# Editing an antibody Fv against a DUF1993 domain-containing protein

The target was a DUF1993 domain-containing protein, or possibly one domain of it.

Target sequence: MLQARLFPDMFPLVRQVQIAADFSKGIASRLAGAEVPSWPDTEVSFADLQALIAKALAHIGSFEPEQFDSSESREIVLRPGTPKEKKLTAGAYLLHYGLPQFFFHVTTTYAILRHNGVEVGKRDYMGAY

Starting Fv, numbered sequentially along each chain: VH: QVQLVQSGAEVKKPGASVKVSCKASGYAFTNHAIHWVRQAPGQGLEWIGKIFNRDGRTHFNQKFEDRATLTVDRSTSTVYMELSSLRSEDTAVYYCAKRSIGFFGYWGQGTTVTVSS VL: DIQMTQSPSSLSASVGDRVTITCRTSGNVKSYLAWYQQKPGKAPKLLIYNAKNLMDAVPSRFSGSGSGTDYTLTISSLQPEDFATYYCQHSGYYPATFGGGTKVEIK

Predicted complex (target, then binder):
Amino acid sequence: MLQARLFPDMFPLVRQVQIAADFSKGIASRLAGAEVPSWPDTEVSFADLQALIAKALAHIGSFEPEQFDSSESREIVLRPGTPKEKKLTAGAYLLHYGLPQFFFHVTTTYAILRHNGVEVGKRDYMGAY
Amino acid sequence: QVQLVQSGAEVKKPGASVKVSCKASGYAFTNHAIHWVRQAPGQGLEWIGKIFNRDGRTHFNQKFEDRATLTVDRSTSTVYMELSSLRSEDTAVYYCAKRSIGFFGYWGQGTTVTVSS
Amino acid sequence: DIQMTQSPSSLSASVGDRVTITCRTSGNVKSYLAWYQQKPGKAPKLLIYNAKNLMDAVPSRFSGSGSGTDYTLTISSLQPEDFATYYCQHSGYYPATFGGGTKVEIK
Repeated sequence: MLQARLFPDMFPLVRQVQIAADFSKGIASRLAGAEVPSWPDTEVSFADLQALIAKALAHIGSFEPEQFDSSESREIVLRPGTPKEKKLTAGAYLLHYGLPQFFFHVTTTYAILRHNGVEVGKRDYMGAY
Repeated sequence: QVQLVQSGAEVKKPGASVKVSCKASGYAFTNHAIHWVRQAPGQGLEWIGKIFNRDGRTHFNQKFEDRATLTVDRSTSTVYMELSSLRSEDTAVYYCAKRSIGFFGYWGQGTTVTVSS
Repeated sequence: DIQMTQSPSSLSASVGDRVTITCRTSGNVKSYLAWYQQKPGKAPKLLIYNAKNLMDAVPSRFSGSGSGTDYTLTISSLQPEDFATYYCQHSGYYPATFGGGTKVEIK
């Protein structure tokens, strides 16, 4: 299941989860004005992926709410030093890049699981709101 | 792994000051805050305040604002809590703590401060 | 400020008993509530976050429930190592406040 893909040229399930966790980590760190930590992509089991998710949640929850008070004034630099480098306001980063990327990979994860017979639905995806 | 290691026990006379250290390791220290919580003998937990490790900005419980000082030494990843004008009721175990998952997931071992004449 | 009222303040129970501890808040804390266990001479240990989620390595006999202003910690089958004081804490508003604690004594 971890190597299942929604389509041949798309990343497998394990990579979709890794990338989603990376975006959650990156969004929180950048908007808090913090250094984005580097986490190796070493997961090879569902247990490893659960540990990765727990690590991401712990990281996000380690920031104080006040760290986000001046986020609107921050310039966010993506892929610095590459041809694809982008400089964004915090608002543009969050709404037009970070969240869309995160939800793309979460939705793709859901789609791979659903396509392979796991009994998850839209209610499971949405959770409580 | 995240560790918070505190300085040793202190015995002080009323009217003195005490300074307790909390040395942090295992994470990006300057990205986070350190909180201080105390516990008098036989009593519950009481939040003293916090310091942001990057810029030294503080937020205190109003009860302690006049007597507590928090400082940070970024070069040693160490936070200091100083409590002045000590009274016998300040006898307590003083803990430093760090947030994880939105709550205090990591705690120092505690520093006993005894105030006696 | 959110006031945290824990009850009971202490209890005695036998090994195997079901133990229930409550935490009532003066305002809606939207499940941003934690439970800590503290043993004598030790720092508090985070057991449950966001009202119902167990920390890693916490035995499954511990559970949390509730919403709004009423929250409950349950130990389904009390063990000798569960002798401790338990604290609730909210984290959504300043100042962060703790409940008064519940001391659990094993008969």

All structures and outcomes were computed rather than measured, with each edit's effect inferred from the predicted interface.

## 1. VL Y94S

Computationally, the binder carrying VL Y94S bound far better than the starting design. In CDR-L3, Tyr94 had rested against target Glu66 and hydrogen-bonded to it. Serine kept a hydrogen bond and added another through its backbone, while VL Tyr93 gained contact with target Pro65 and Glu66. The smaller side chain probably let the loop settle closer. This mutant became the parent sequence.

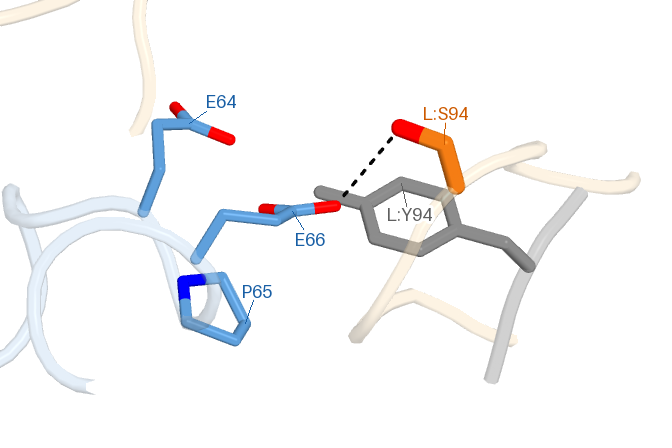
VL Y94S beside target Glu64, Pro65 and Glu66, with the old side chain gray, the new one orange and target residues blue. The close-ups each come from a single predicted structure, whose polar contacts are dashed; the discussion ignores those that don't recur across predictions.

## 2. VH K50S and VL Y93F

For VH K50S with VL Y93F, predicted binding fell far below that of the parent sequence. VH Lys50, in CDR-H2, had formed salt bridges with target Glu64 and Glu66, and VL Tyr93 had hydrogen-bonded to target Asp69. The mutant could not be placed reliably, and losing either the charge or the tyrosine hydroxyl might explain why.

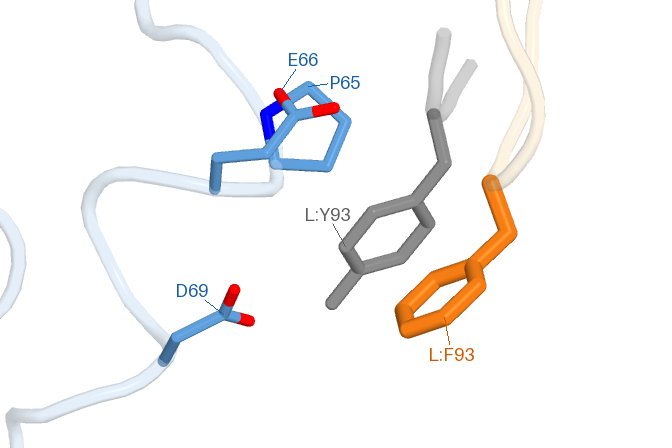
VL Y93F near target Pro65, Glu66 and Asp69.

## 3. VH R99K and I101G

The VH R99K/I101G mutant's predicted affinity decreased sharply. In CDR-H3, lysine preserved Arg99's salt bridge to target Glu64 but lost its contact with Gly61. Glycine traded Ile101's hydrophobic contact with target Leu57 for a backbone hydrogen bond to Ala58. VH His32 also lost its bond to the target's Ser62 backbone. Keeping the charge was apparently not enough to hold this interface together.

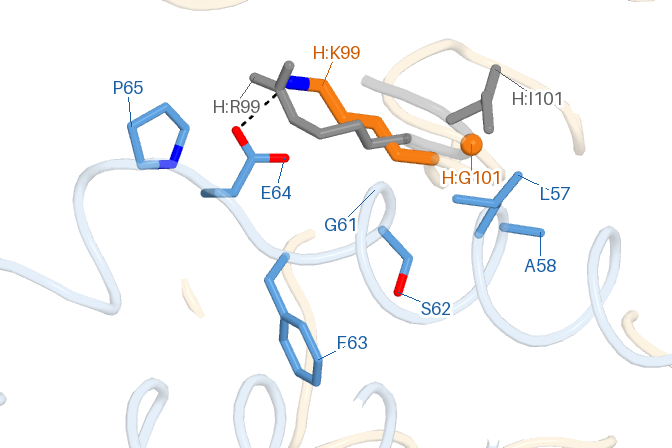
VH R99K and I101G with target Leu57, Ala58 and Gly61 through Pro65.

## 4. VH R99K and VL G92M

After VH R99K and VL G92M, the modelled affinity was much lower, and no dependable pose emerged. VL Gly92 had only grazed target Pro65. Methionine may have crowded that spot, or lysine may have been a poor substitute for arginine's broad, flat tip.

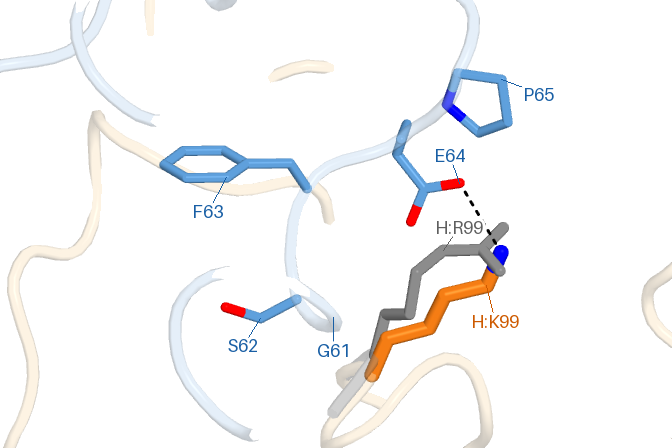
VH R99K beside target Gly61 through Pro65.

## 5. VH F52Y and R99L

Put simply, VH F52Y with R99L was predicted to make the binder stick far less tightly. Phe52, in CDR-H2, had lain against target Glu64, Glu66 and Gln67. Tyrosine added a hydroxyl there, while leucine removed Arg99's charge and hydrogen-bond donors. With the pose uncertain, neither edit could be singled out.

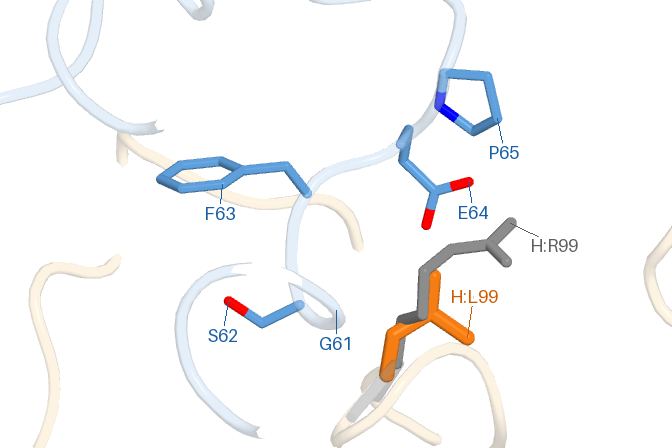
VH R99L beside target Gly61 through Pro65.

## 6. VH I101Q and VL Y93N

The binder carrying VH I101Q and VL Y93N compared very unfavorably with the parent sequence in predicted binding. Glutamine still reached target Leu57 and also met Ala58, though an amide is a poor match for those nonpolar residues. Asparagine only brushed target Pro65 and Glu66, losing the tyrosine's bond to Asp69. VL Ser94's backbone bond to target Glu66 disappeared too.

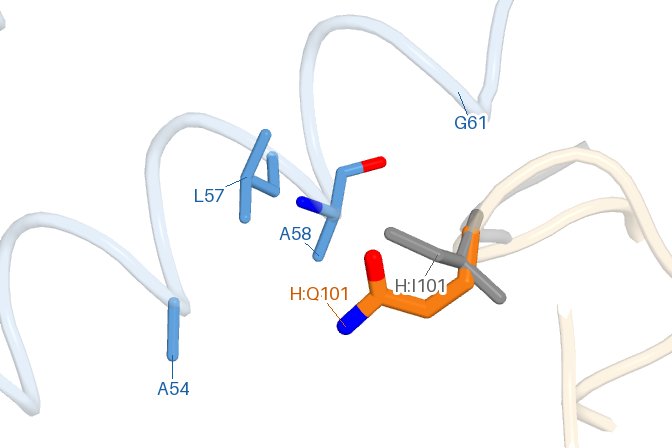
VH I101Q near target Ala54, Leu57, Ala58 and Gly61.

## 7. VH K50T and R99I

With VH K50T and R99I, the result was a large loss in computed binding. The edits removed both positive charges that had paired with target Glu64. The model found no convincing placement, plausibly because the acidic patch had lost its partners.

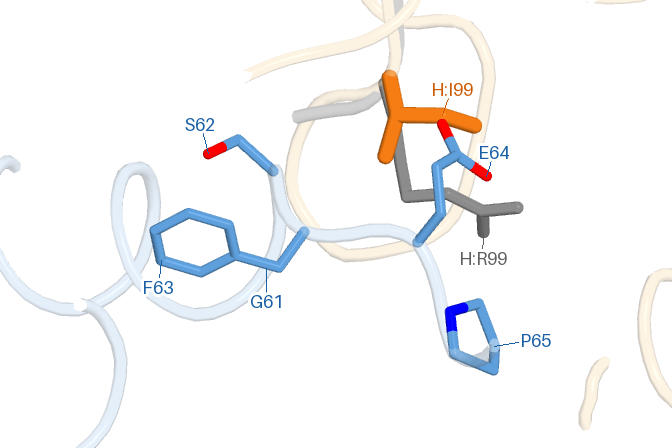
VH R99I beside target Gly61 through Pro65.

## 8. VH F52E and R99I

The VH F52E/R99I mutant's expected affinity dropped steeply, again without a trustworthy pose. Beyond removing Arg99, it put a negative charge where the phenyl ring had met target Glu64 and Glu66, probably inviting repulsion.

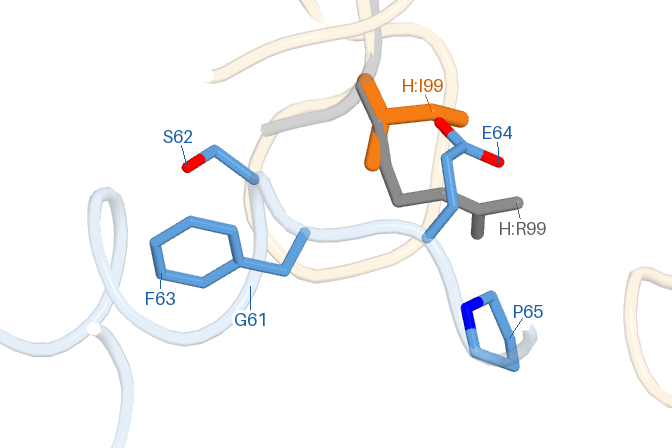
VH R99I, laid onto the parent sequence's pose, beside target Gly61 through Pro65.

## 9. VH N31K and H32I

After VH N31K and H32I, predicted affinity was far lower. In CDR-H1, Asn31 had touched target Ala34 and hydrogen-bonded to Gln67 and the Glu35 backbone. His32 had bonded to both the side chain and backbone of target Ser62, which isoleucine's side chain cannot do. The mutant's position was unresolved, so the cause remained uncertain.

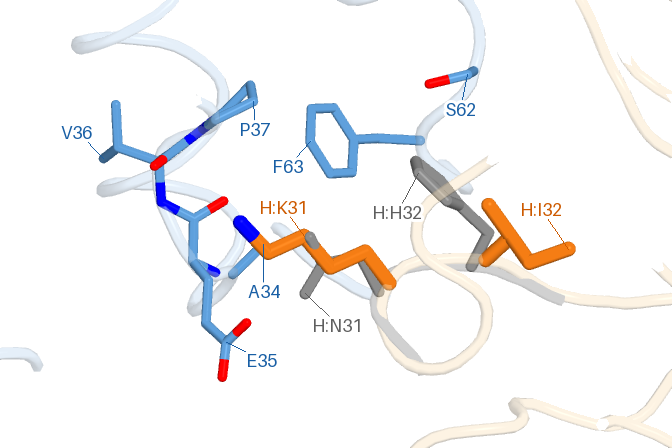
VH N31K and H32I, laid onto the parent sequence's pose, near target Ala34 through Pro37, Ser62 and Phe63.

## 10. VH S100A and VL Y93D

VH S100A with VL Y93D was predicted to loosen the binder's grip greatly. VH Ala100 skimmed target Ala58, Gly61 and Ser62, just as serine had. VL Asp93, however, kept no consistent target contact, and VL Ser94 lost both bonds to target Glu66. Repulsion between the new aspartate and target Glu66 and Asp69 seemed the likelier problem.

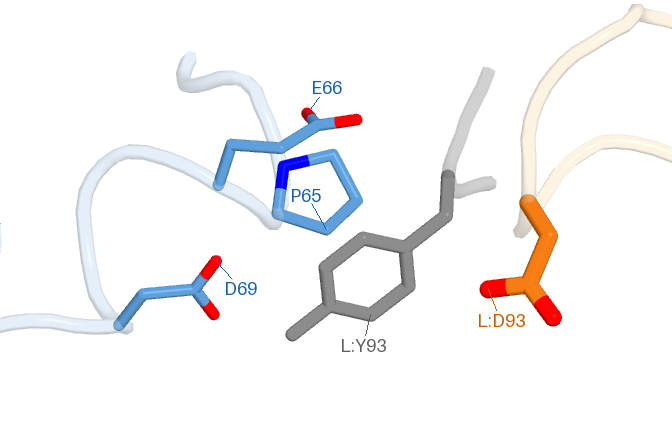
VL Y93D near target Pro65, Glu66 and Asp69.

## 11. VH N31D and F52L

Computationally, the binder carrying VH N31D and F52L bound better than the parent sequence. Aspartate, close to asparagine in shape, kept the contacts with target Ala34, Glu35 and Gln67. Leucine touched only target Glu66, but VH Arg57 gained a hydrogen bond to that residue's backbone, perhaps because the smaller side chain made room. The contacts did not settle which edit helped, and both were carried forward.

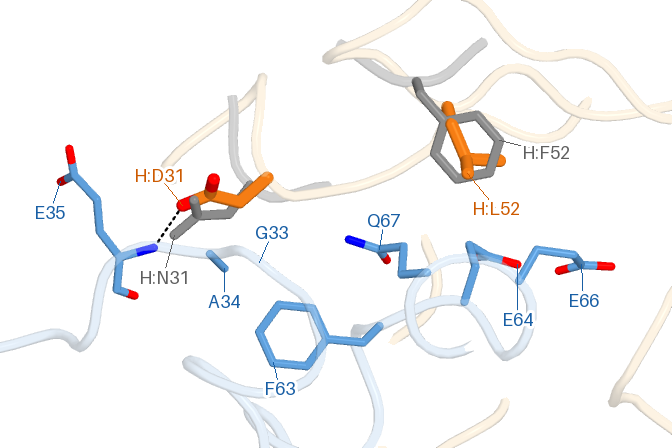
VH N31D and F52L with target Gly33 through Glu35, Phe63, Glu64, Glu66 and Gln67.

## 12. VH A28T and I101F

For VH A28T with I101F, the result was a gain in predicted binding. Ala28 had made no lasting contact, and threonine just reached target Glu35. Phenylalanine extended Ile101's contact with target Leu57 and Ala58 to Ala54, one helical turn away. This broader hydrophobic cover was the likelier source of the gain, which came despite VH Asp31 now lying near the like charge of target Glu35. Both edits joined the parent sequence.

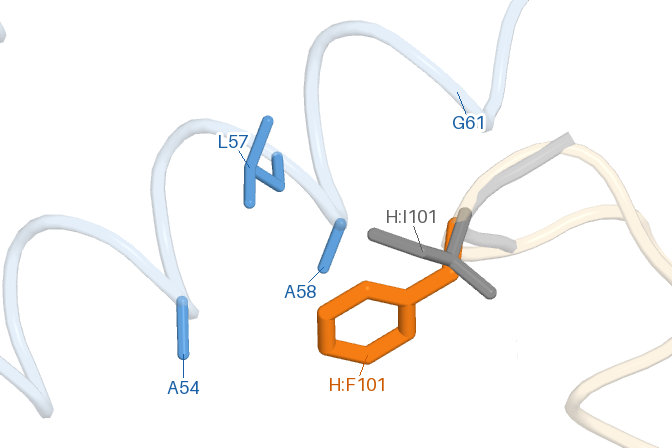
VH I101F near target Ala54, Leu57, Ala58 and Gly61.

## 13. VH A33G

The VH A33G mutant's predicted affinity was roughly maintained. Removing this CDR-H1 methyl group left little contact with target Glu64, which VH Leu52 now touched. VH Arg99 lost its Glu64 salt bridge and Gly61 contact but bonded to the target's Phe63 backbone. These shifts may have offset one another, suggesting that the salt bridge itself was replaceable. The parent sequence kept alanine.

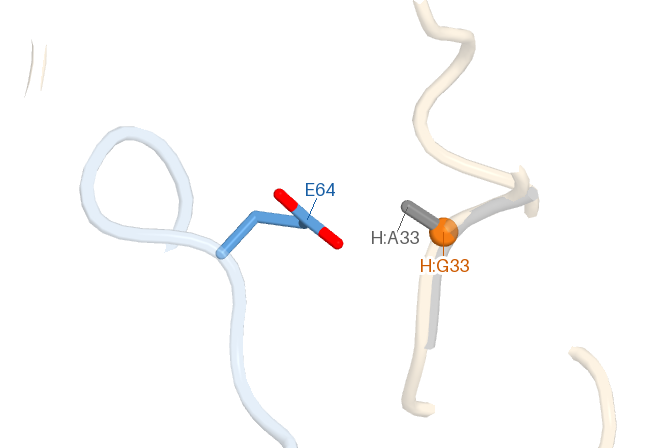
VH A33G beside target Glu64.

## 14. VH D31K and F101S

After VH D31K and F101S, modelled affinity was much lower. Lysine removed the like-charge pairing with target Glu35 and exchanged the bond to its backbone for one to Gly33. Serine made a backbone hydrogen bond to target Ala58 but gave up the ring's hydrophobic cover, a plausible cause of the loss. Elsewhere, VH His32 lost a bond to target Ser62, and VH Arg54 approached the similarly charged target Arg74. A new salt bridge between VH Arg57 and target Asp69 did not compensate.

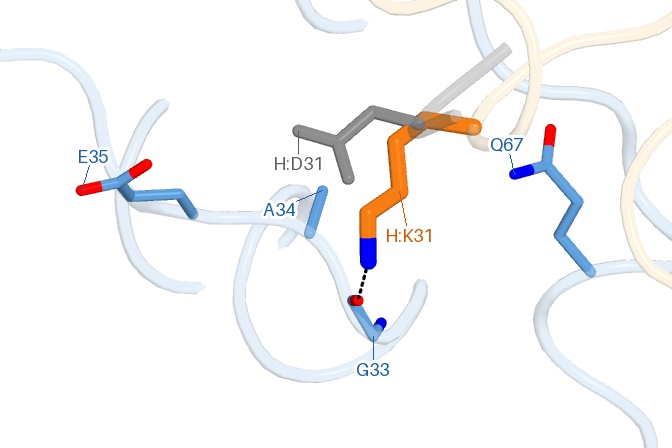
VH D31K near target Gly33, Ala34, Glu35 and Gln67.

## What the target wants from a binder

The best design was mutant 12, carrying VL Y94S and VH A28T, N31D, F52L and I101F. Its interface was confidently modelled, and it was predicted to bind far better than the starting Fv.

Final sequence: VH: QVQLVQSGAEVKKPGASVKVSCKASGYTFTDHAIHWVRQAPGQGLEWIGKILNRDGRTHFNQKFEDRATLTVDRSTSTVYMELSSLRSEDTAVYYCAKRSFGFFGYWGQGTTVTVSS VL: DIQMTQSPSSLSASVGDRVTITCRTSGNVKSYLAWYQQKPGKAPKLLIYNAKNLMDAVPSRFSGSGSGTDYTLTISSLQPEDFATYYCQHSGYSPATFGGGTKVEIK

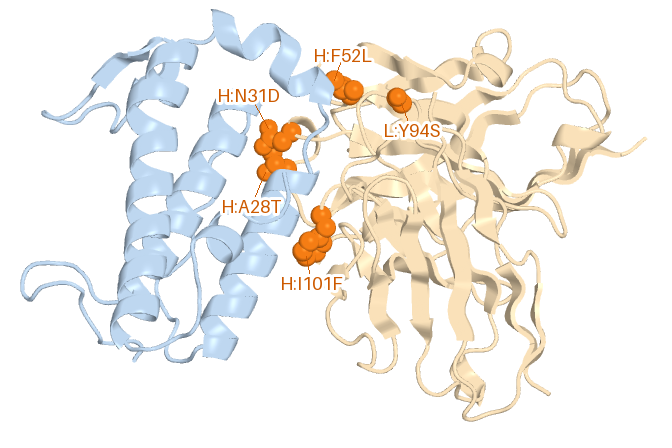
The final complex, with the target pale blue, the binder pale orange and side chains that differ from the start as orange spheres.

The predictions favor positive charge facing target Glu64 and Glu66, supplied by VH Lys50 and Arg99, with VH His35 also hydrogen-bonding to Glu64. They favor a large hydrophobic side chain at VH 101 over the target's Ala54, Leu57 and Ala58. VH His32 supplies hydrogen bonds to target Ser62, and VL Tyr93 covers target Pro65 and Glu66 while reaching Asp69.

Smaller residues appear to suit the area around target Glu66: leucine at VH 52 and serine at VL 94. That serine was the only edit to show a gain on its own, although it was not among the final design's contacts. At VH 31, aspartate or asparagine fits beside target Ala34 and Glu35.

The predictions argue against replacing VH Lys50, Arg99, His32 or VL Tyr93, putting lysine at VH 31, making VH 101 tiny or polar, and placing acidic side chains beside target Glu64, Glu66 or Asp69. Each of those losses involved paired edits, so these warnings are inferences about the individual positions.